# A minibinder against the protein component of ribonuclease P

The target is the protein component of ribonuclease P, the enzyme that trims the 5′ ends of precursor tRNAs, from Alcanivoracaceae. Its binding site spans helices, strands and loops, and mixes nonpolar side chains with basic ones.

Target sequence: MSDTAPDFRFRRENRLLTPADFQRVFDQARYRAGSRHFLFLAIENPLAVHRLGLVIPRKRARRAVDRARVKRQLRESFRHRPDILRGLDVVVLLRGGLSDPDPAELRTEVDDLWDKLLAKRTRA

The starting binder, of 94 residues: GPPTREELVAAARELVEEVEERLRPLRPFVVDVSSQIPWPMVFFPTREAAEAAVRVFEEELRKRDDVRWGVEIQPMEDGTFLVVVELVARGEGQ

Backbone model:
């Protein structure tokens, strides 16, 4: 029943699963970082883990392969930051249009956003 | 000039208020209207309810000539369905 895989995995405990989880972040976000394509919203949680929720409208990435690529990149960058993101609930919204994104550029944009978000947490 | 972010957020709030009674039979779990982004987000227990909600939002939004809009369904990992409504300044899209 229980899975004790390594901390870098993207497990169910690392996901915002319920509408209430998303609503809390939307309503109470303390940290906000934006880029051309994404908006990160975050708030502390009372847990010992970090959790991610994604909102990726089809009109912002019309091809399924583009949406899958974006989701994968966001999840990969998130799961590899367990220590510095510990105790945060984060919602990521795709707000700018993407078509056939370059993987290296996407990774750079996403990594920069994590840095921006965390810089705001340190100064808060 | 184009509407400000604050004006779009206000329009999003008005939209949700205008459709609230029509959404109630569809049993939404959460109706969120952020003060920070003009994206009403409403969760439904089934795809069918979400699809009906999309039609309600689209009927009301077609009456607007001051914003461009989109309405979509995102299936969620817990088996619920998120309806995302986006309001954008005219001149975006197309």
């Amino acid at each position: 029943m229980s899975d004790t895989a390594p901390d870098f995995r993207f497990r169910r405990e690392n996901r915002l699963l319920t509408p209430a989880d998303f609503q809390r972040v939307f309503d109470q976000a303390r940290y906000r970082a934006g880029s051309r394509h994404f908006l990160f919203l975050a708030i502390e949680n009372p847990l010992a883990v970090h959790r991610l929720g994604l909102v990726i409208p089809r009109k912002r990435a019309r091809r399924a392969v583009d949406r899958a690529r974006v989701k994968r990149q966001l999840r990969e960058s998130f799961r590899h930051r367990p220590d510095i993101l510990r105790g945060l609930d984060v919602v990521v919204l795709l707000r700018g249009g993407l078509s056939d994104p370059d993987p290296a550029e996407l990774r750079t944009e996403v990594d920069d956003l994590w840095d921006k978000l965390l810089a705001k947490r340190t100064r808060a | 000039g184009p509407p400000t972010r604050e004006e779009l957020v206000a329009a999003a709030r008005e939209l949700v208020e205008e459709v609230e009674e029509r959404l109630r039979p569809l049993r939404p779990f959460v109706v969120d209207v952020s003060s920070q982004i003009p994206w009403p987000m409403v969760f439904f227990p089934t795809r069918e309810a979400a699809e009906a909600a999309v039609r309600v939002f689209e009927e009301e939004l077609r009456k607007r000539d001051d914003v461009r809009w989109g309405v979509e369904i995102q299936p969620m990992e817990d088996g619920t369905f998120l309806v995302v409504v986006e309001l954008v300044a005219r001149g975006e899209g197309q």

All structures and binding changes described here are computational predictions rather than observations. Each mutant is made from, and compared with, the best design so far, called the template.

## The binder's sheet and loops

Thr80Leu alters the binder's fourth strand, where threonine only grazes the target's Pro19. This variant is predicted to lose affinity. It cannot be placed on the target with confidence, and so faint an original contact does not explain the loss.

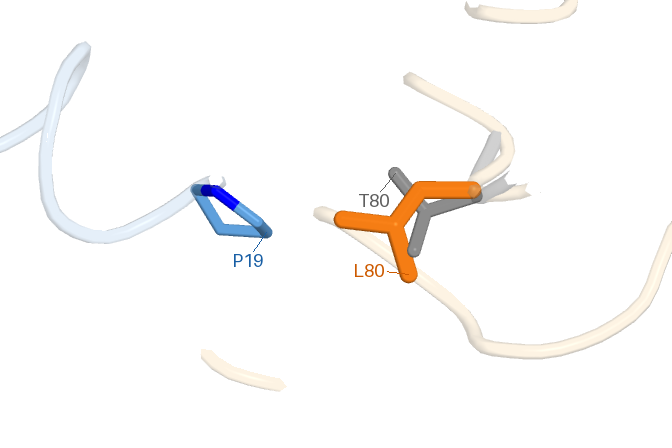
Thr80Leu is laid onto the template's pose, with the old side chain in gray, the new one in orange and the target's Pro19 in blue. Throughout, dashed lines are the polar contacts of just the one model drawn; a bond that most other predictions lack is treated as absent in the text.

Phe43Pro removes a second-strand ring that rests against the target's Pro19 and Phe22. With this mutation, the binder is expected to hold the target far less firmly. No reliable pose emerges. Proline probably costs both the aromatic packing and some regularity of the strand, since it has no backbone amide hydrogen to donate.

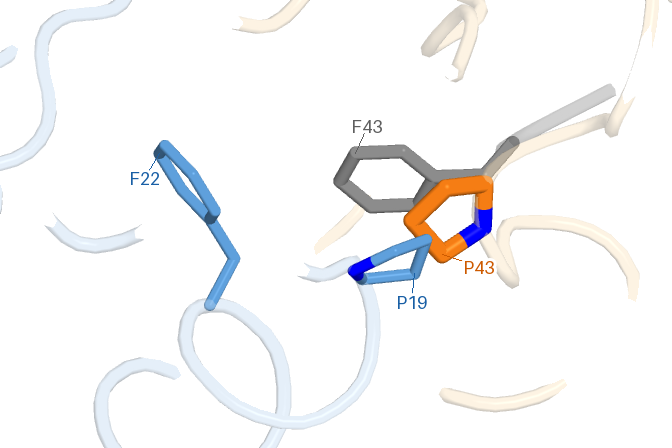
Phe43Pro is overlaid on the template's pose beside the target's Pro19 and Phe22.

Glu92Leu changes a binder loop residue with no lasting target contact. The mutant is predicted to bind about as strongly as the template and is not kept. Leucine finds no partner either, which likely explains the indifference.

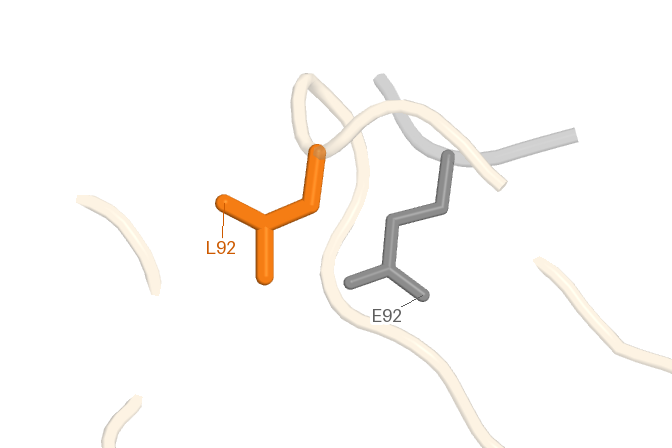
Glu92Leu is shown with the old binder laid onto the new pose and no target residue near enough to draw.

Phe43Thr puts a small polar side chain in place of the ring that meets the target's Pro19 and Phe22. The variant loses predicted affinity, and its placement is uncertain. Threonine suits strands well, so the loss suggests that the ring itself matters.

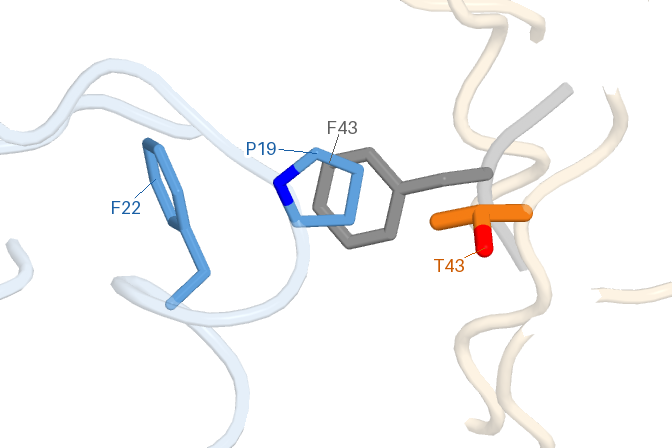
Phe43Thr appears with the target's Pro19 and Phe22.

Met76Glu replaces a third-strand methionine lying against the target's Phe22. With glutamate, the modelled binder holds the target much less firmly. No dependable complex is obtained, plausibly because a carboxylate would have to shed water against a nonpolar ring and gain little in return.

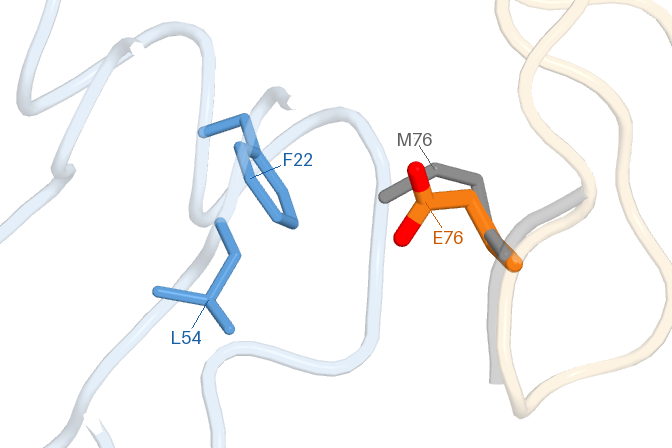
Met76Glu is superimposed on the template's pose near the target's Phe22 and Leu54.

Trp39Glu removes a loop tryptophan that touches the target's Pro57, Leu93 and Arg95. This binder is computed to bind far more weakly than the template. Its pose is unresolved, but a negative charge near the target's arginine seems a poor substitute for the broad indole surface.

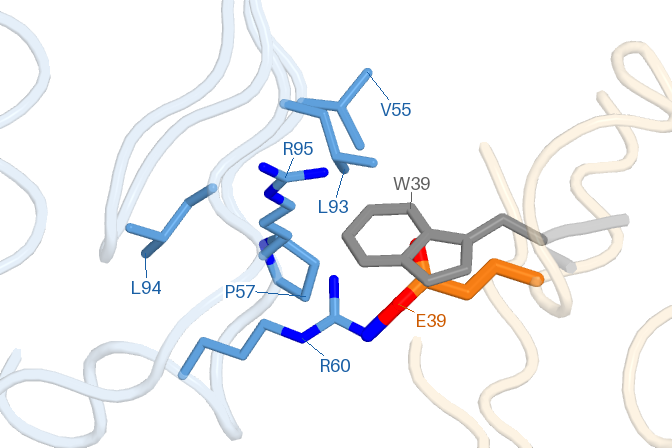
Trp39Glu is shown among the target's Val55, Pro57, Arg60, Leu93, Leu94 and Arg95.

Phe43Leu offers the target's Pro19 and Phe22 an aliphatic side chain instead of the ring they normally contact. The variant is expected to lose affinity, and it too lacks a trustworthy pose. Hydrophobicity alone appears insufficient: proline, threonine and leucine all lack phenylalanine's flat face and reach. The starting design remains the template.

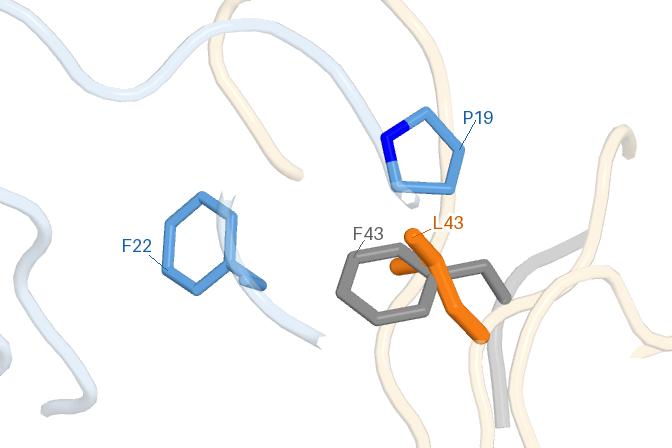
Phe43Leu is drawn beside the target's Pro19 and Phe22.

## The first and third strands

Asp32Ile changes a first-strand aspartate that lies against the target's Phe26 and close to the like charge of its Asp27. With isoleucine, the binder is predicted to hold the target far more firmly, and this mutant becomes the template.

The new side chain fits against the target's Phe22, Gln23 and Phe26. Elsewhere, the binder's Met41 gains contact with target Val55 and Leu93, while its Leu82 leaves Val55 and its Arg5 no longer sits near target Arg32. The gain probably combines relief of charge repulsion with better nonpolar coverage of the target's helix, although this mutation cannot separate the two.

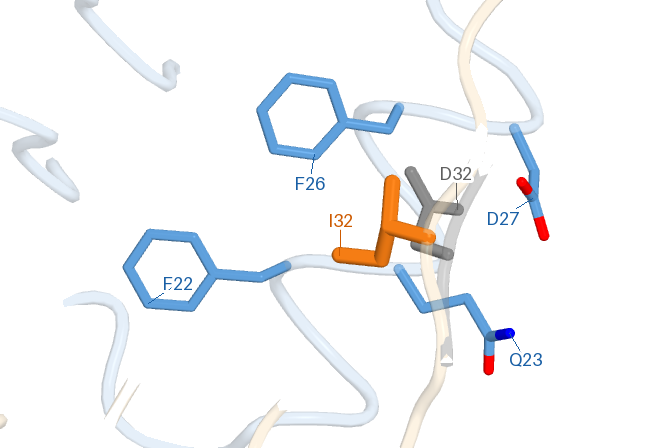
Asp32Ile is shown with the target's Phe22, Gln23, Phe26 and Asp27.

Glu72Trp replaces a third-strand glutamate that leans on the target's Pro57 and Arg58 and hydrogen-bonds to the backbone of its Arg58 and Lys59. The mutant is computed to bind more weakly than the template. Tryptophan touches the same stretch, but the hydrogen bonds disappear, and binder Met41 loses target Leu93. Packing apparently cannot make up for a carboxylate that accepts bonds from backbone amides.

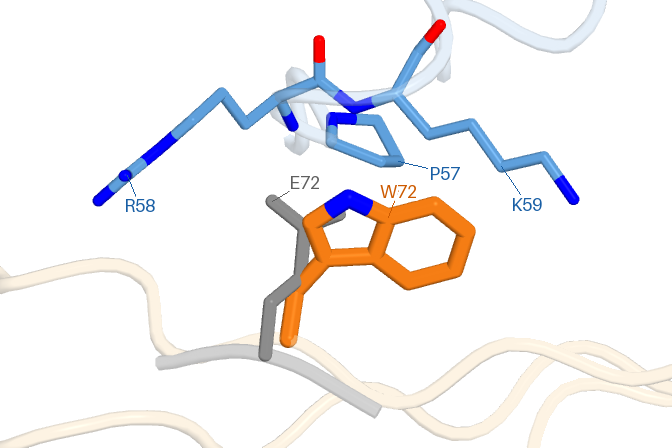
Glu72Trp appears beside the target's Pro57, Arg58 and Lys59.

Gln74Leu, on the same strand, removes an amide that hydrogen-bonds to the backbone of the target's Leu54 and Ile56. The variant gains predicted affinity and becomes the template, carrying Asp32Ile with it.

Leucine settles against the target's Pro57. The binder's Leu82 regains target Val55, while its Met41 loses that contact and its Glu86 leaves Pro57. In these nonpolar surroundings, glutamine's hydrogen bonds may scarcely repay the cost of stripping water from the amide, whereas leucine benefits from burial.

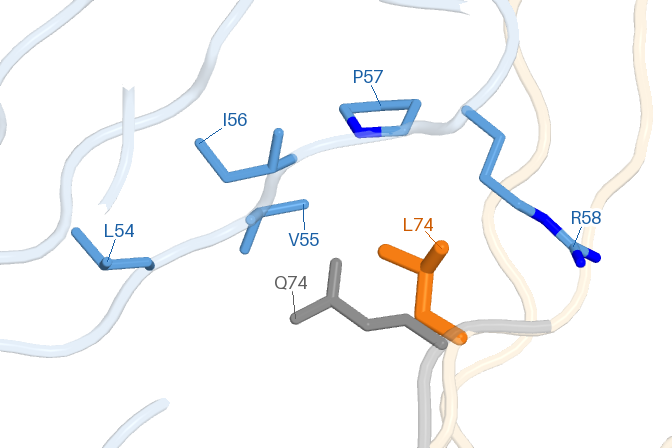
Gln74Leu is drawn with the target's Leu54, Val55, Ile56, Pro57 and Arg58.

## The loops flanking the second strand

Thr46Ser trims a methyl group from a binder loop residue that makes no consistent contact with the target. With serine, the binder is expected to hold on about as firmly, and the template stays unchanged. Serine does not engage the target either, so the methyl group probably matters little to recognition.

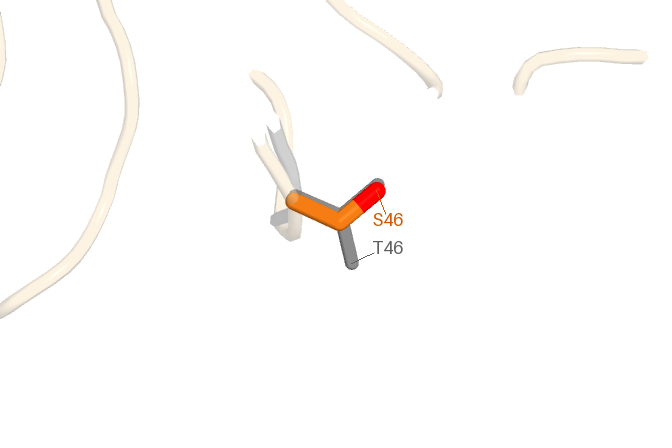
Thr46Ser is shown with no target residue close enough to include.

Trp39Gln substitutes a neutral amide for the indole that meets the target's Pro57, Leu93 and Arg95. This mutant is predicted to bind much more weakly than the template. Glutamine merely brushes Leu93. Binder Ile37 picks up target Phe26, but the binder's Gln36 and Met41 lose the target's Leu41 and Leu93, respectively. Since glutamine and glutamate both fare badly, the missing ring is a likelier cause than charge.

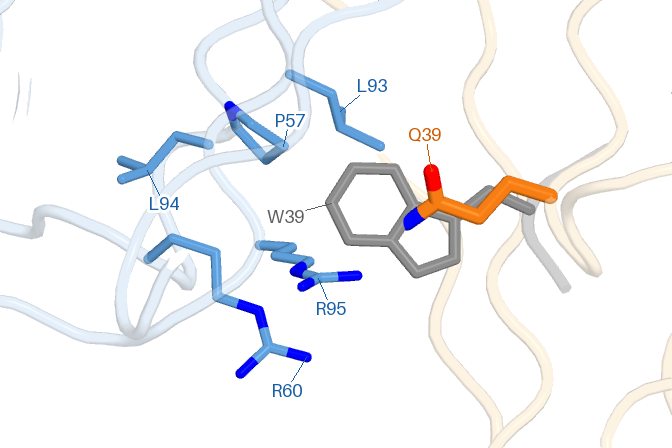
Trp39Gln appears among the target's Pro57, Arg60, Leu93, Leu94 and Arg95.

## Along the target's Val55 to Lys59

Glu72His exchanges the carboxylate bonded to the backbone of the target's Arg58 and Lys59 for an imidazole. The variant suffers a large loss of computed affinity. Histidine touches target Pro57 and Lys59 without restoring the hydrogen bonds, and binder Leu74 shifts from Pro57 to the target's Val55. As with tryptophan, the loss of an acidic acceptor beside this basic segment is the probable cause.

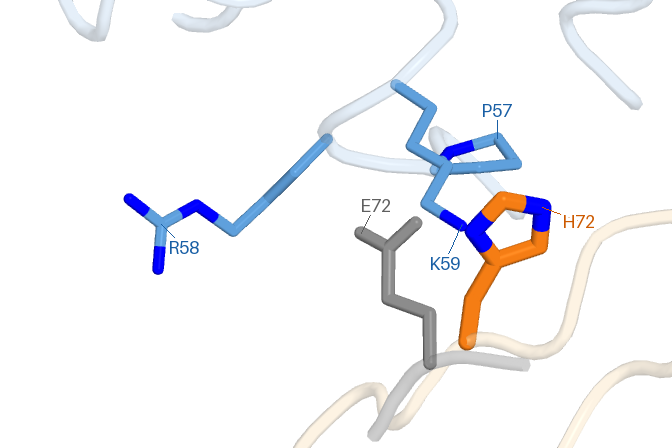
Glu72His is drawn with the target's Pro57, Arg58 and Lys59.

Leu82Phe enlarges a fourth-strand side chain that sits against the target's Val55. With phenylalanine, the modelled binder holds the target far less firmly. The ring hardly meets Val55. In addition, binder Gln36 loses its hydrogen bond to target Arg32 and its contact with target Leu41, and binder Ile37 parts from target Leu39. The bulkier residue may fit poorly and disturb how that loop is seated.

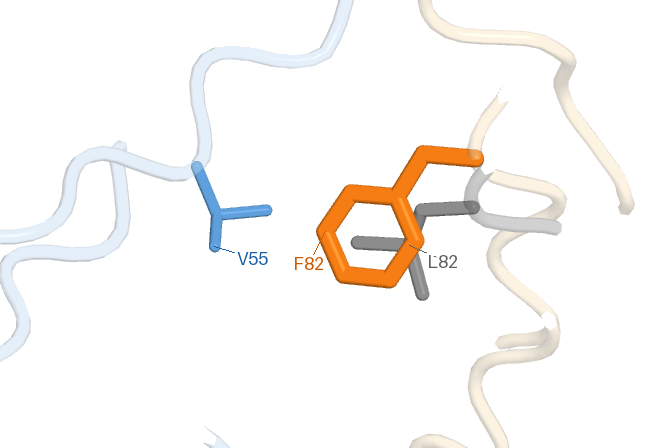
Leu82Phe is shown beside the target's Val55.

Glu72Phe places a nonpolar ring where glutamate contacts the target's Pro57 and bonds to the backbone of its Arg58 and Lys59. This binder is expected to bind far more weakly than the template. No convincing pose is available, but phenylalanine's side chain cannot supply those hydrogen bonds, which fits the other substitutions here.

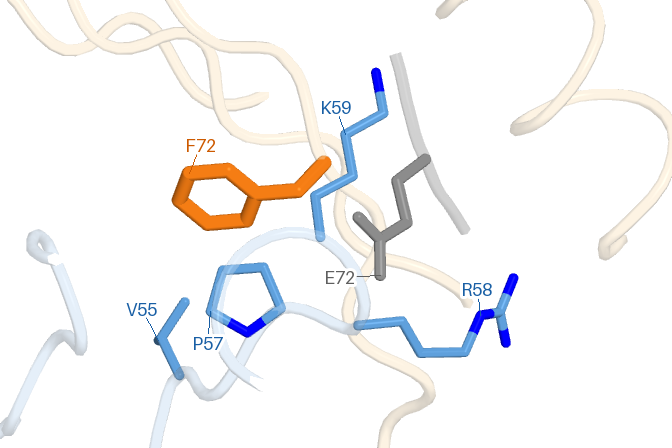
Glu72Phe appears with the target's Val55, Pro57, Arg58 and Lys59.

Ile73Val shortens a third-strand residue in only glancing contact with the target's Arg58. The variant roughly keeps its predicted affinity and is not carried forward. Hydrogen bonds involving backbone atoms appear between the binder's Val73, Ser34 and Gln36 and the target's Arg58, Phe26 and Arg32, respectively, while binder Phe29 loses target Pro19. These changes may offset one another or simply count for little.

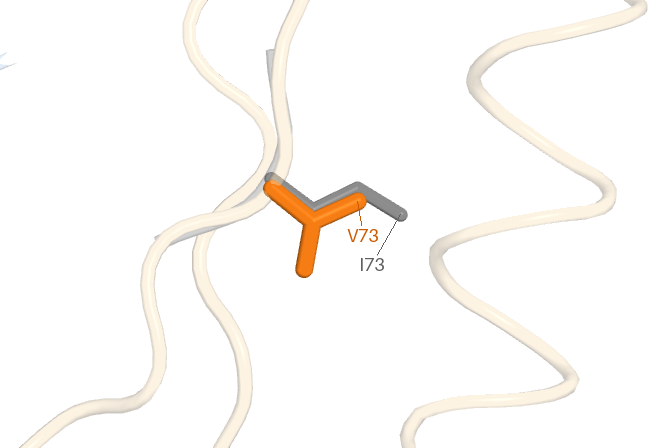
Ile73Val is shown with no target residue within drawing range.

## The interface as a whole

The best design combines Asp32Ile and Gln74Leu. It is predicted to bind far more strongly than the start, with a confidently modelled interface.

Final sequence: GPPTREELVAAARELVEEVEERLRPLRPFVVIVSSQIPWPMVFFPTREAAEAAVRVFEEELRKRDDVRWGVEILPMEDGTFLVVVELVARGEGQ

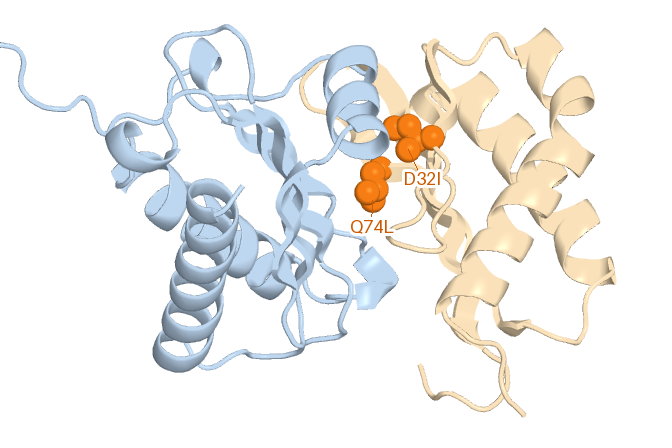
The final complex has the target in pale blue, the binder in pale orange and the side chains of Asp32Ile and Gln74Leu as orange spheres.

The predictions favor a closely fitted nonpolar face on the binder's sheet. Against the target's helix from Pro19 to Phe26, they prefer isoleucine at binder position 32, an aromatic ring at 43 and nonpolar methionine at 76. Against the target's Pro57 and Val55, they prefer leucines at binder positions 74 and 82, while the binder's Trp39 spreads its ring across target Pro57, Leu93 and Arg95.

Among polar contacts, they favor glutamate at binder position 72, bonded to the target's backbone. Salt bridges from binder Glu77 and Glu86 to target Arg75 and Arg60, respectively, are also modelled, though no mutant tests them. The predictions argue against acids facing the target's phenylalanines, smaller residues at binder positions 39 and 43, rings at 72 and 82, and leucine at 80.